# A helical minibinder against a DUF1311 protein

The starting design is a 74-residue minibinder that lays its second and third helices against a helical face of a DUF1311 domain-containing protein from Szabonella alba.

Target sequence: MQAEITLCLEEERARADARLNEVYAEAMTALRAMDAALSPEDRGAEMALRAAQRNWIIFRDTACEAEGYLMRGGSGETMVVVGCQARLTEARIADLEILTETR

Starting binder: MTKQEKYVESYKKGVEKIEEKVKNGELNSKDKLGYAQKQNAEVYALLAEYSDDKEFKYALDDVLDKFFKVLFGF

This is the structural model for those sequences.
């Protein structure tokens, strides 16, 4: 049933969010270390990542809102939106993991 | 107080108010997205206006980071 599927997808999104927070914290630590090794006028890695993450969350939610229009007016809209958010969050985790490997 | 310092102080108070609303369950997902879009746009406009003020840039970045952490957890 759609309610059961939506609940499952909400759990997937929650797990992805929790993992994203872990990977983001690791990436931030790596970029702080990178900045600490630079002269003050050359620093910017941590700030760039913070800005990127803020822009990313806005993108995720707006992109998934657009995808939800595939099911506009029905109970399936939430299922599509939440599933999209979980999917994009998993993709973001993978991208951020690249930054944790640049020590 | 400089104009930049007044902006930073105003945004810090805004973070406190949004944090209280989140704690009280007053904001849904659309509300959070709307607040995030508004604050991001306003801060980037200020960064453009005061582009040569590094301390202001760092202070605004810090406030935005706290704002987004309150809304989304990171």
């Amino acid at each position: 049933m759609q309610a059961e599927i939506t609940l499952c997808l909400e759990e997937e999104r929650a797990r992805a969010d929790a993992r994203l927070n872990e990977v983001y914290a690791e990436a931030m630590t790596a970029l702080r270390a990178m900045d600490a090794a630079l002269s003050p006028e050359d620093r910017g890695a941590e700030m760039a990542l913070r800005a990127a993450q803020r822009n990313w969350i806005i993108f995720r939610d707006t992109a998934c809102e657009a995808e939800g229009y595939l099911m506009r007016g029905g109970s399936g809209e939430t299922m599509v939106v939440v599933g999209c958010q979980a999917r994009l969050t998993e993709a973001r985790i993978a991208d951020l993991e690249i930054l944790t490997e640049t020590r | 107080m400089t104009k930049q310092e007044k902006y930073v102080e105003s945004y810090k108070k805004g973070v406190e108010k949004i944090e209280e609303k989140v704690k009280n369950g007053e904001l849904n997902s659309k509300d959070k997205l709307g607040y995030a879009q508004k604050q991001n746009a306003e801060v980037y406009a200020l960064l453009a206006e005061y582009s040569d003020d590094k301390e202001f840039k760092y202070a605004l970045d810090d406030v935005l980071d706290k704002f987004f952490k309150v809304l989304f957890g990171f």

On the binder's second helix, Leu33, Gln37 and Asn40 gather around target Ile58. The third helix runs past target Met47, Arg50 and Arg54, then brings its own Phe68 and Phe72, followed by the terminal Phe74, against target Ile57.

All structures and outcomes here are computed predictions, with no assay behind them. Each mutant is built from and compared with the reference, the best design so far, and replacements always refer to binder positions.

## Contacts around target Ile58 and Met47

The predicted annotation for L33F with D65N is strongly affinity-reducing. In the reference, binder Leu33 rests on target Ile58, Asp61 and Thr62, while binder Asp65 lies against target Arg50. The mutant cannot be placed reliably on the target, so its contacts are unknown. An aromatic ring may be too bulky at position 33, and removing a negative charge beside an arginine may add to the cost.

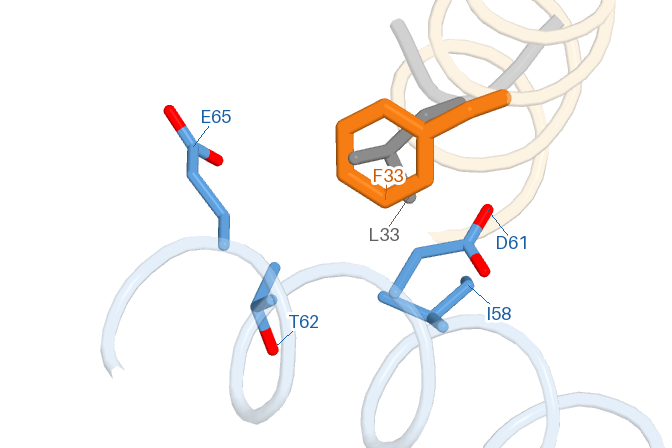
L33F beside target Ile58, Asp61, Thr62 and Glu65, with the old side chain gray, the new one orange and target residues blue. Each close-up shows one of several predicted models, with close polar atoms joined by dashes; the discussion ignores those that don't recur across predictions.

The likely effect of Y44A with K57E is that modelled binding gets neither stronger nor weaker. Binder Tyr44, on the second helix, only grazes target Ala51, Arg54 and Asn55, so alanine gives up little. On the third helix, Glu57 lies against target Met47 as lysine did, suggesting that this contact depends little on charge. Neither replacement is kept.

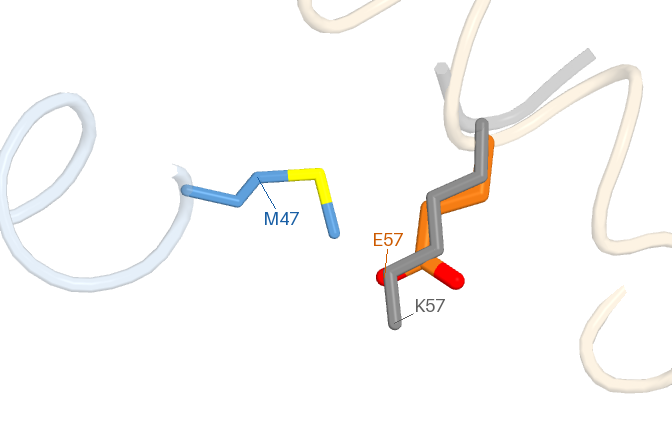
K57E beside target Met47.

In this binder, L33M with D65N is predicted to reduce binding. Binder Met33 still reaches target Ile58 and Asp61 but loses Thr62, and binder Asn65 stays against target Arg50. Because the first mutant also carries D65N, the milder loss here indicates that flexible methionine suits position 33 better than phenylalanine. The effect of D65N itself remains unresolved.

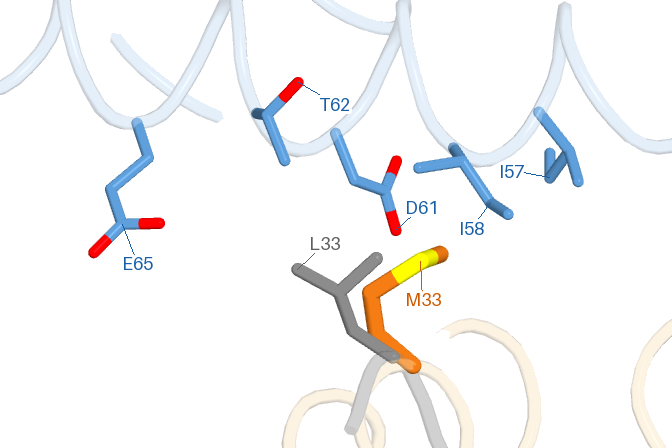
L33M among target Ile57, Ile58, Asp61, Thr62 and Glu65.

K57Y with D61L is computed to be strongly affinity-reducing. Binder Asp61, on the third helix, forms salt bridges with target Arg50 and Arg54, whereas leucine retains only the contact with target Met47. Binder Tyr57 scarcely reaches that methionine. Binder Asp65 shifts from target Arg50 to pair with Arg54, apparently without making up for the loss.

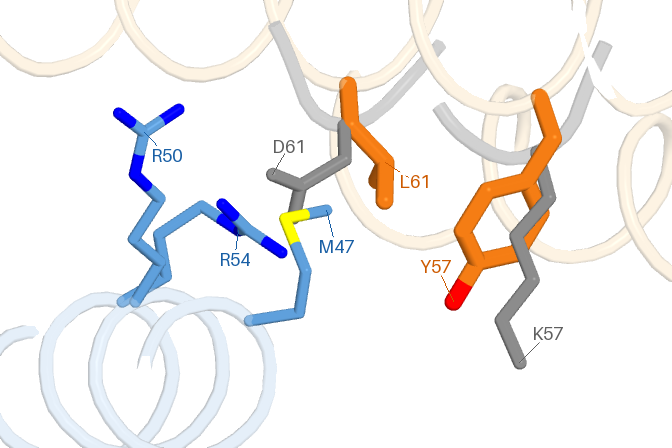
D61L and K57Y near target Met47, Arg50 and Arg54.

The expected effect of L33I with D61S is stronger binding, and this mutant becomes the reference. Binder Ile33 keeps target Asp61 and Thr62 but leaves Ile58. Binder Ser61 stays on target Met47 and trades the salt bridges for a backbone hydrogen bond with target Arg50, which now pairs with binder Asp62. Binder Tyr44 and Lys54 gain hydrogen bonds to target Asn55 and the Pro40 backbone, respectively, while some packing elsewhere is lost. Small, polar serine may allow a rearrangement that leucine does not, although either replacement could supply the gain.

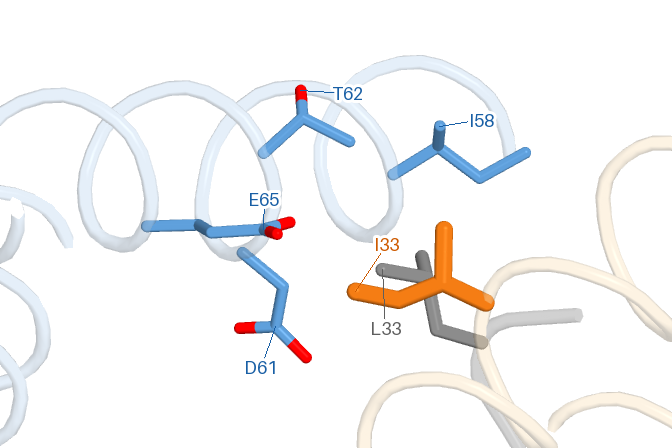
L33I beside target Ile58, Asp61, Thr62 and Glu65.

## The target's isoleucine patch and the binder's periphery

Q37F with F72V sharply reduces predicted binding. Binder Phe37 lies on target Ile58 as glutamine did, and binder Val72 still meets target Ile57. At the binder's tail, however, Gly73 loses a backbone hydrogen bond to target Asn21, and Phe74 leaves target Arg60. Short, branched valine may support the end of the helix less well than phenylalanine.

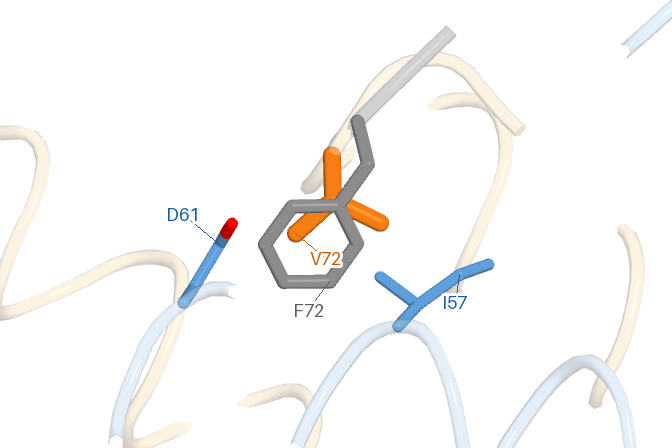
F72V beside target Ile57 and Asp61.

The predicted annotation for G14E with F67L is affinity-enhancing, and both are carried forward. Neither position, on the first and third helices respectively, has a stable target contact before or after. Binder Ala36 even loses its contact with target Ile58, and binder Tyr44 its bond to target Asn55. The contacts do not explain the gain, though glutamate favors a helix more than glycine does and might steady the fold.

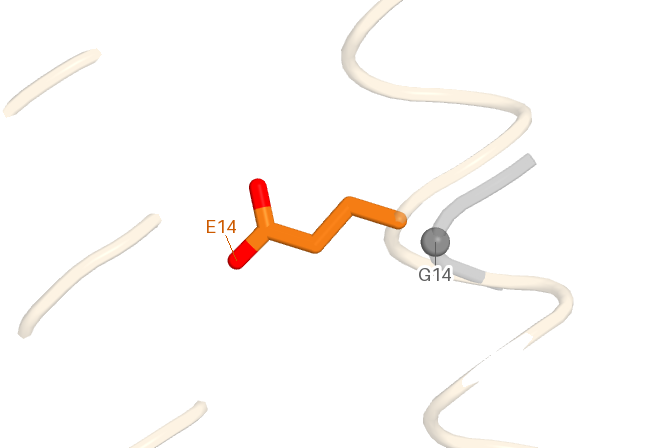
G14E, with no target residue close enough to be drawn.

## From the target's arginines to the binder's tail

With S61Q and D62Y, binding is expected to get weaker. Binder Gln61 hydrogen-bonds to target Arg54, while binder Tyr62 bonds to target Glu46 and lies against Met47 and Arg50. These contacts come at the price of the backbone hydrogen bond and salt bridge to target Arg50, which may be worth more than the neutral contacts replacing them.

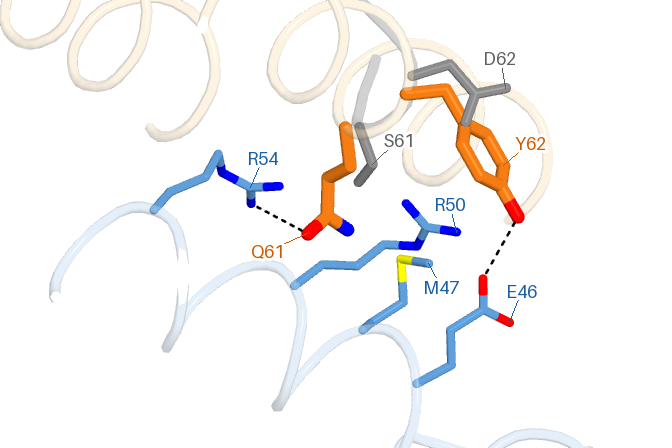
S61Q and D62Y among target Glu46, Met47, Arg50 and Arg54.

In this binder, E16A with Q37M does not appreciably alter predicted binding. Position 16, on the first helix, makes no lasting target contact with either side chain. Binder Met37 takes over glutamine's contact with target Ile58, and its greater hydrophobicity brings no evident advantage. The reference stands.

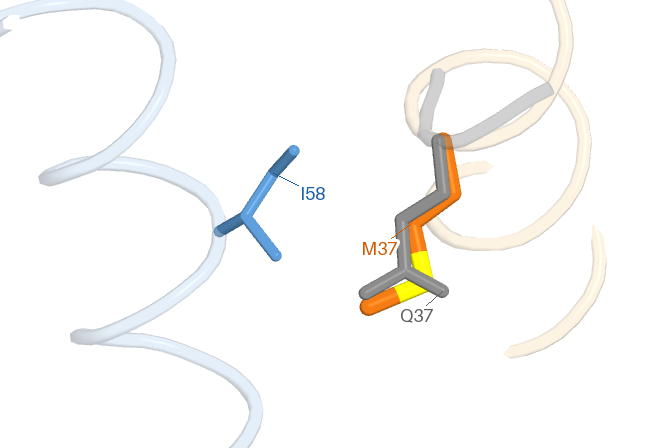
Q37M beside target Ile58.

D65E with F72L is modelled as strongly affinity-reducing. In the current reference, binder Asp65 forms salt bridges with target Arg50 and Arg54. The longer glutamate keeps Arg50 and hydrogen-bonds to target Tyr24, but gives up Arg54. Binder Leu72 still touches target Ile57, while binder Lys54 loses its bond to target Pro40. Preserving charge and hydrophobicity is not enough here, which suggests that reach or shape matters too.

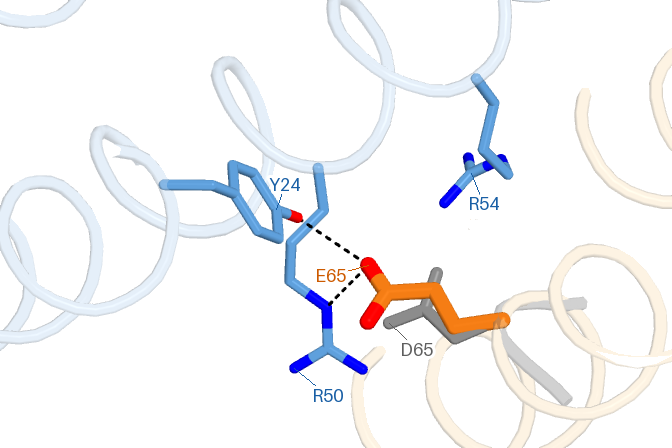
D65E near target Tyr24, Arg50 and Arg54.

The computed effect of Q37N with F68M is that binding stays about the same, and neither is retained. Binder Asn37 remains on target Ile58, and binder Met68 covers target Arg54, Ile57 and Ile58 as phenylalanine did. Binder Tyr44 gains hydrogen bonds to target Arg54 and Asn55 as binder Asn40 loses its own to Asn55. A flexible hydrophobic chain seems able to stand in for the ring at position 68.

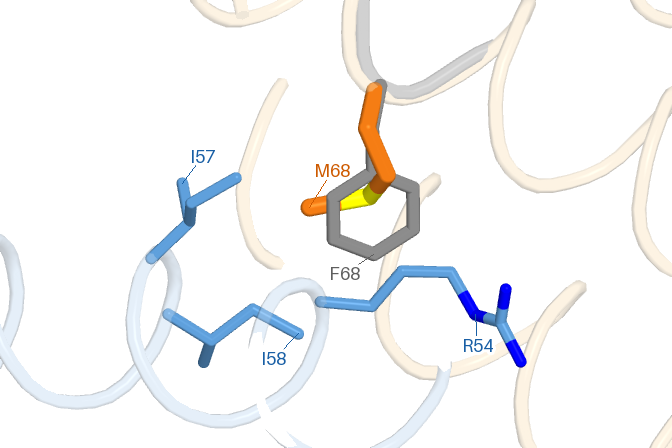
F68M against target Arg54, Ile57 and Ile58.

Q37A with F74N reduces modelled binding. Binder Phe74, in the terminal loop, spreads across target Asp17, Leu20, Ile57 and Arg60. Asparagine hydrogen-bonds to Asp17 and keeps Ile57 but leaves the others, and binder Ala37 hardly reaches target Ile58. Both replacements remove packing surface, a plausible source of the loss.

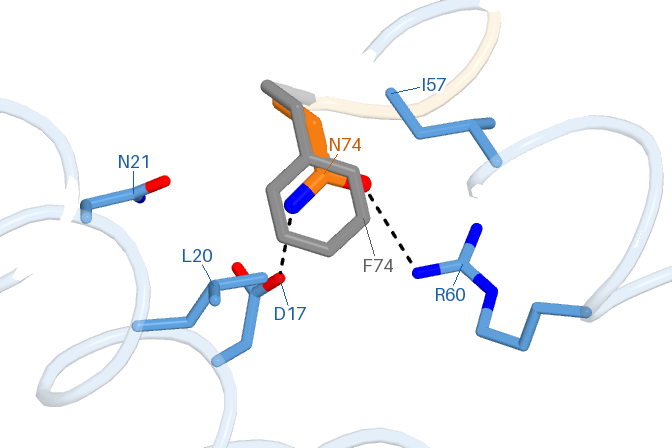
F74N among target Asp17, Leu20, Asn21, Ile57 and Arg60.

For K30R with S61W, the predicted annotation is strongly affinity-reducing. On the second helix, binder Arg30 preserves lysine's salt bridge to target Glu65 and adds a hydrogen bond to target Tyr69. Binder Trp61 touches target Met47, Arg50, Ala51 and Arg54, but the backbone bond to Arg50 disappears, as do hydrogen bonds from binder Asn40 and Lys54. The large indole may hold neighboring polar groups away from their partners.

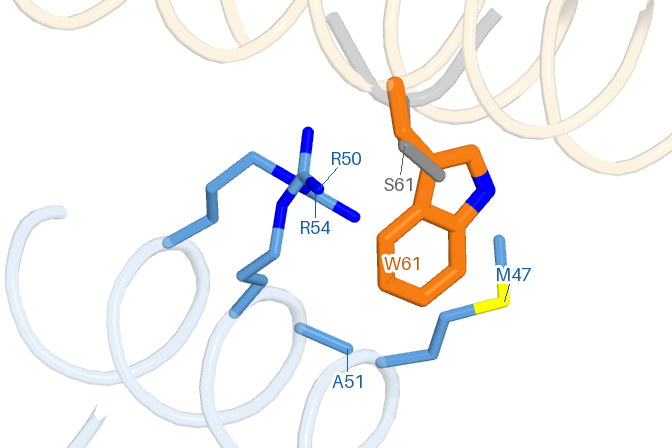
S61W among target Met47, Arg50, Ala51 and Arg54.

## Along the binder's second helix

The likely effect of Q39M with Y44H is that predicted binding gets stronger, and both enter the reference. Position 39 has no settled target contact before or after. Binder Tyr44 also lacks one in the outgoing reference, whereas His44 hydrogen-bonds to target Arg54. A compact imidazole can accept a hydrogen bond from arginine, making this a reasonable explanation, although binder Met39 may contribute indirectly.

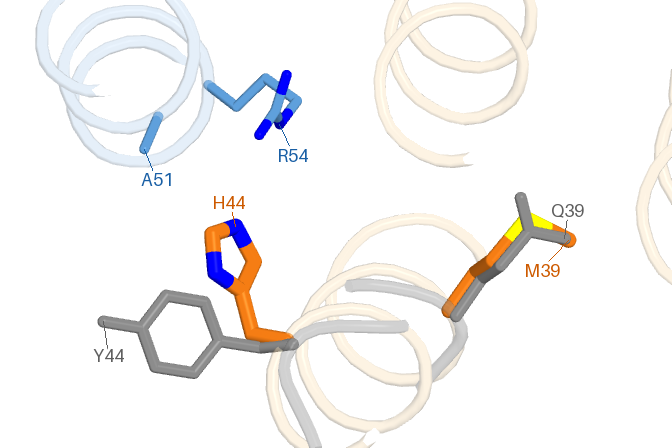
Y44H and Q39M, with target Ala51 and Arg54.

In this binder, A36T with H44Y is predicted to reduce binding greatly. Restoring tyrosine removes the bond to target Arg54 and leaves only a glancing contact with target Ala51. Binder Ala36 sits on target Ile58 in this reference, but threonine only brushes it, and binder Ile33 loses target Asp61. A branched side chain at position 36 may disturb the seating of the helix.

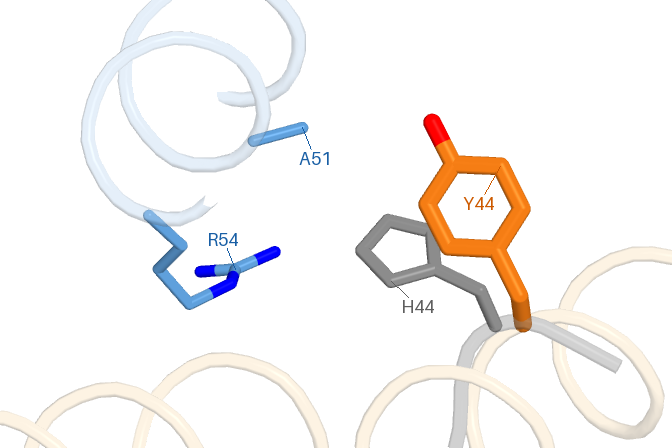
H44Y beside target Ala51 and Arg54.

The computed annotation for A36H with D62S is strongly affinity-reducing. No dependable arrangement of the complex emerges, so only the old contacts offer clues. Histidine may crowd target Ile58 where alanine fits, and serine cannot reproduce the salt bridge from binder Asp62 to target Arg50.

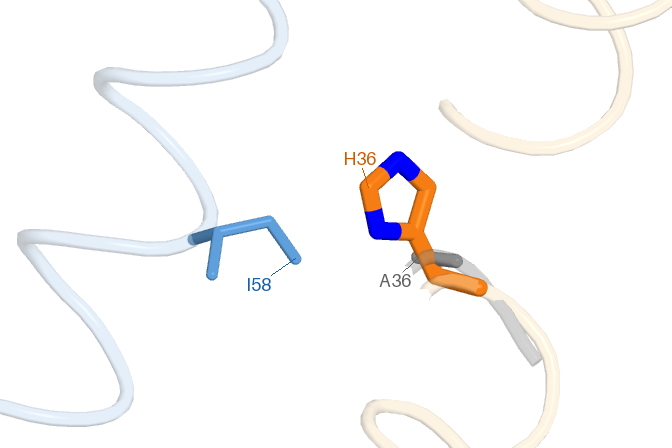
A36H beside target Ile58.

The expected effect of K30Y with L64G is weaker binding. Binder Tyr30 escapes lysine's proximity to the like-charged target Arg72, but forfeits the salt bridge to target Glu65. On the third helix, binder Leu64 rests against target Arg54, which glycine scarcely touches, and that arginine switches its hydrogen bond from binder His44 to Asn40. Leucine may help position the arginine, and glycine may also loosen the helix.

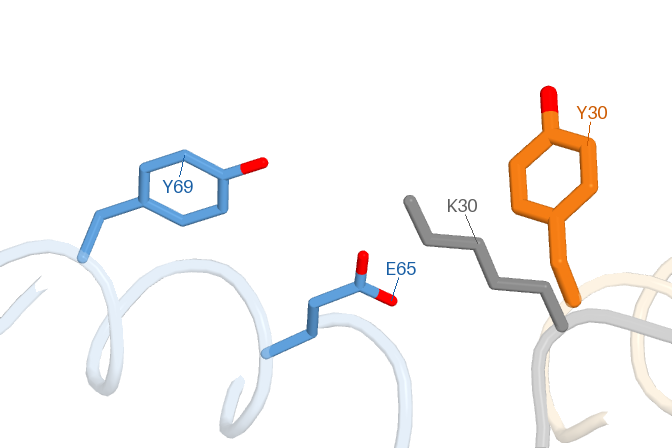
K30Y near target Glu65 and Tyr69.

## The aromatic residues of the binder's third helix

D65E with F68Y markedly reduces computed binding. Binder Glu65 again pairs with target Arg50 but not Arg54. Binder Tyr68 keeps target Arg54 and Ile57 while losing Ile58, and binder Ile33 and Gln37 lose their packing too. The added hydroxyl may suit this hydrophobic patch poorly. Both mutants containing D65E fare much worse, although neither isolates it.

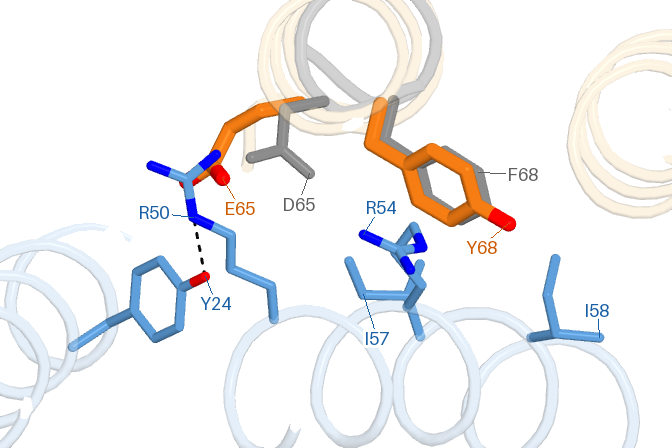
F68Y and D65E among target Tyr24, Arg50, Arg54, Ile57 and Ile58.

Y58F with F72Y is predicted to be affinity-reducing. Binder Phe58 keeps target Met47 and adds Glu46, binder Tyr72 stays on target Ile57, and binder Asn40 gains contact with target Ile58. These contacts do not account for the loss, though partly burying a hydroxyl against isoleucine could carry a cost.

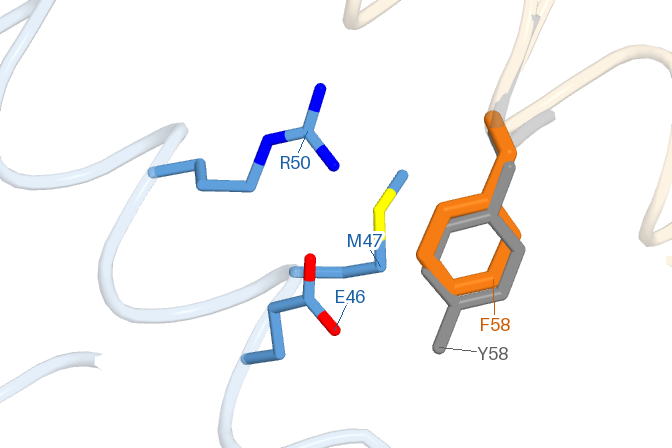
Y58F near target Glu46, Met47 and Arg50.

## The interface as a whole

The best design overall is the reference established by Q39M with Y44H, which also carries G14E, L33I, D61S and F67L. Its predicted binding is far better than that of the starting design, and its interface is modelled with confidence.

Final binder: MTKQEKYVESYKKEVEKIEEKVKNGELNSKDKIGYAQKMNAEVHALLAEYSDDKEFKYALSDVLDKLFKVLFGF

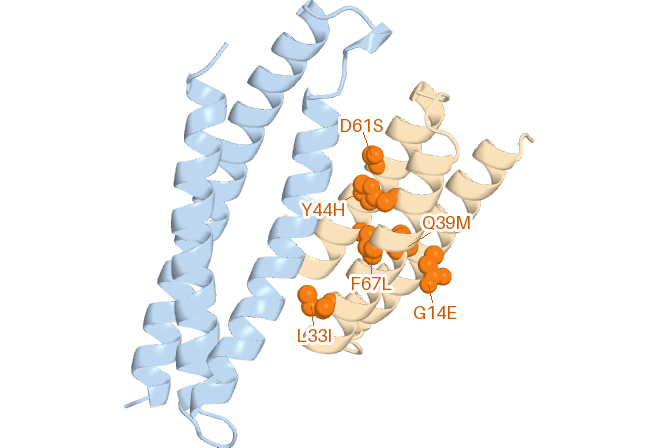
The final complex, with the target pale blue, the binder pale orange and side chains that differ from the start shown as orange spheres.

The predictions favor a binder that surrounds target Arg50 and Arg54 with well-placed partners: aspartates at binder positions 62 and 65, a small polar serine at 61, a hydrogen-bonding histidine at 44 and leucine packing at 64. They also favor hydrophobic cover for target Ile57, Ile58 and their neighbors, supplied by binder Ile33, a small Ala36, and phenylalanines at 68, 72 and 74, with methionine apparently tolerated at 68. At the edges, binder Lys30 pairs with target Glu65 and binder Tyr58 rests on target Met47, while position 37 accepts glutamine, asparagine or methionine.

Because the replacements come in pairs, most preferences at single positions remain inferences. With that limit, the predictions favor avoiding bulky rings at binder positions 33, 36 and 61, loss of the acid at 62, a longer acid at 65, added hydroxyls at 68 and 72, and smaller side chains at 64, 72 and 74.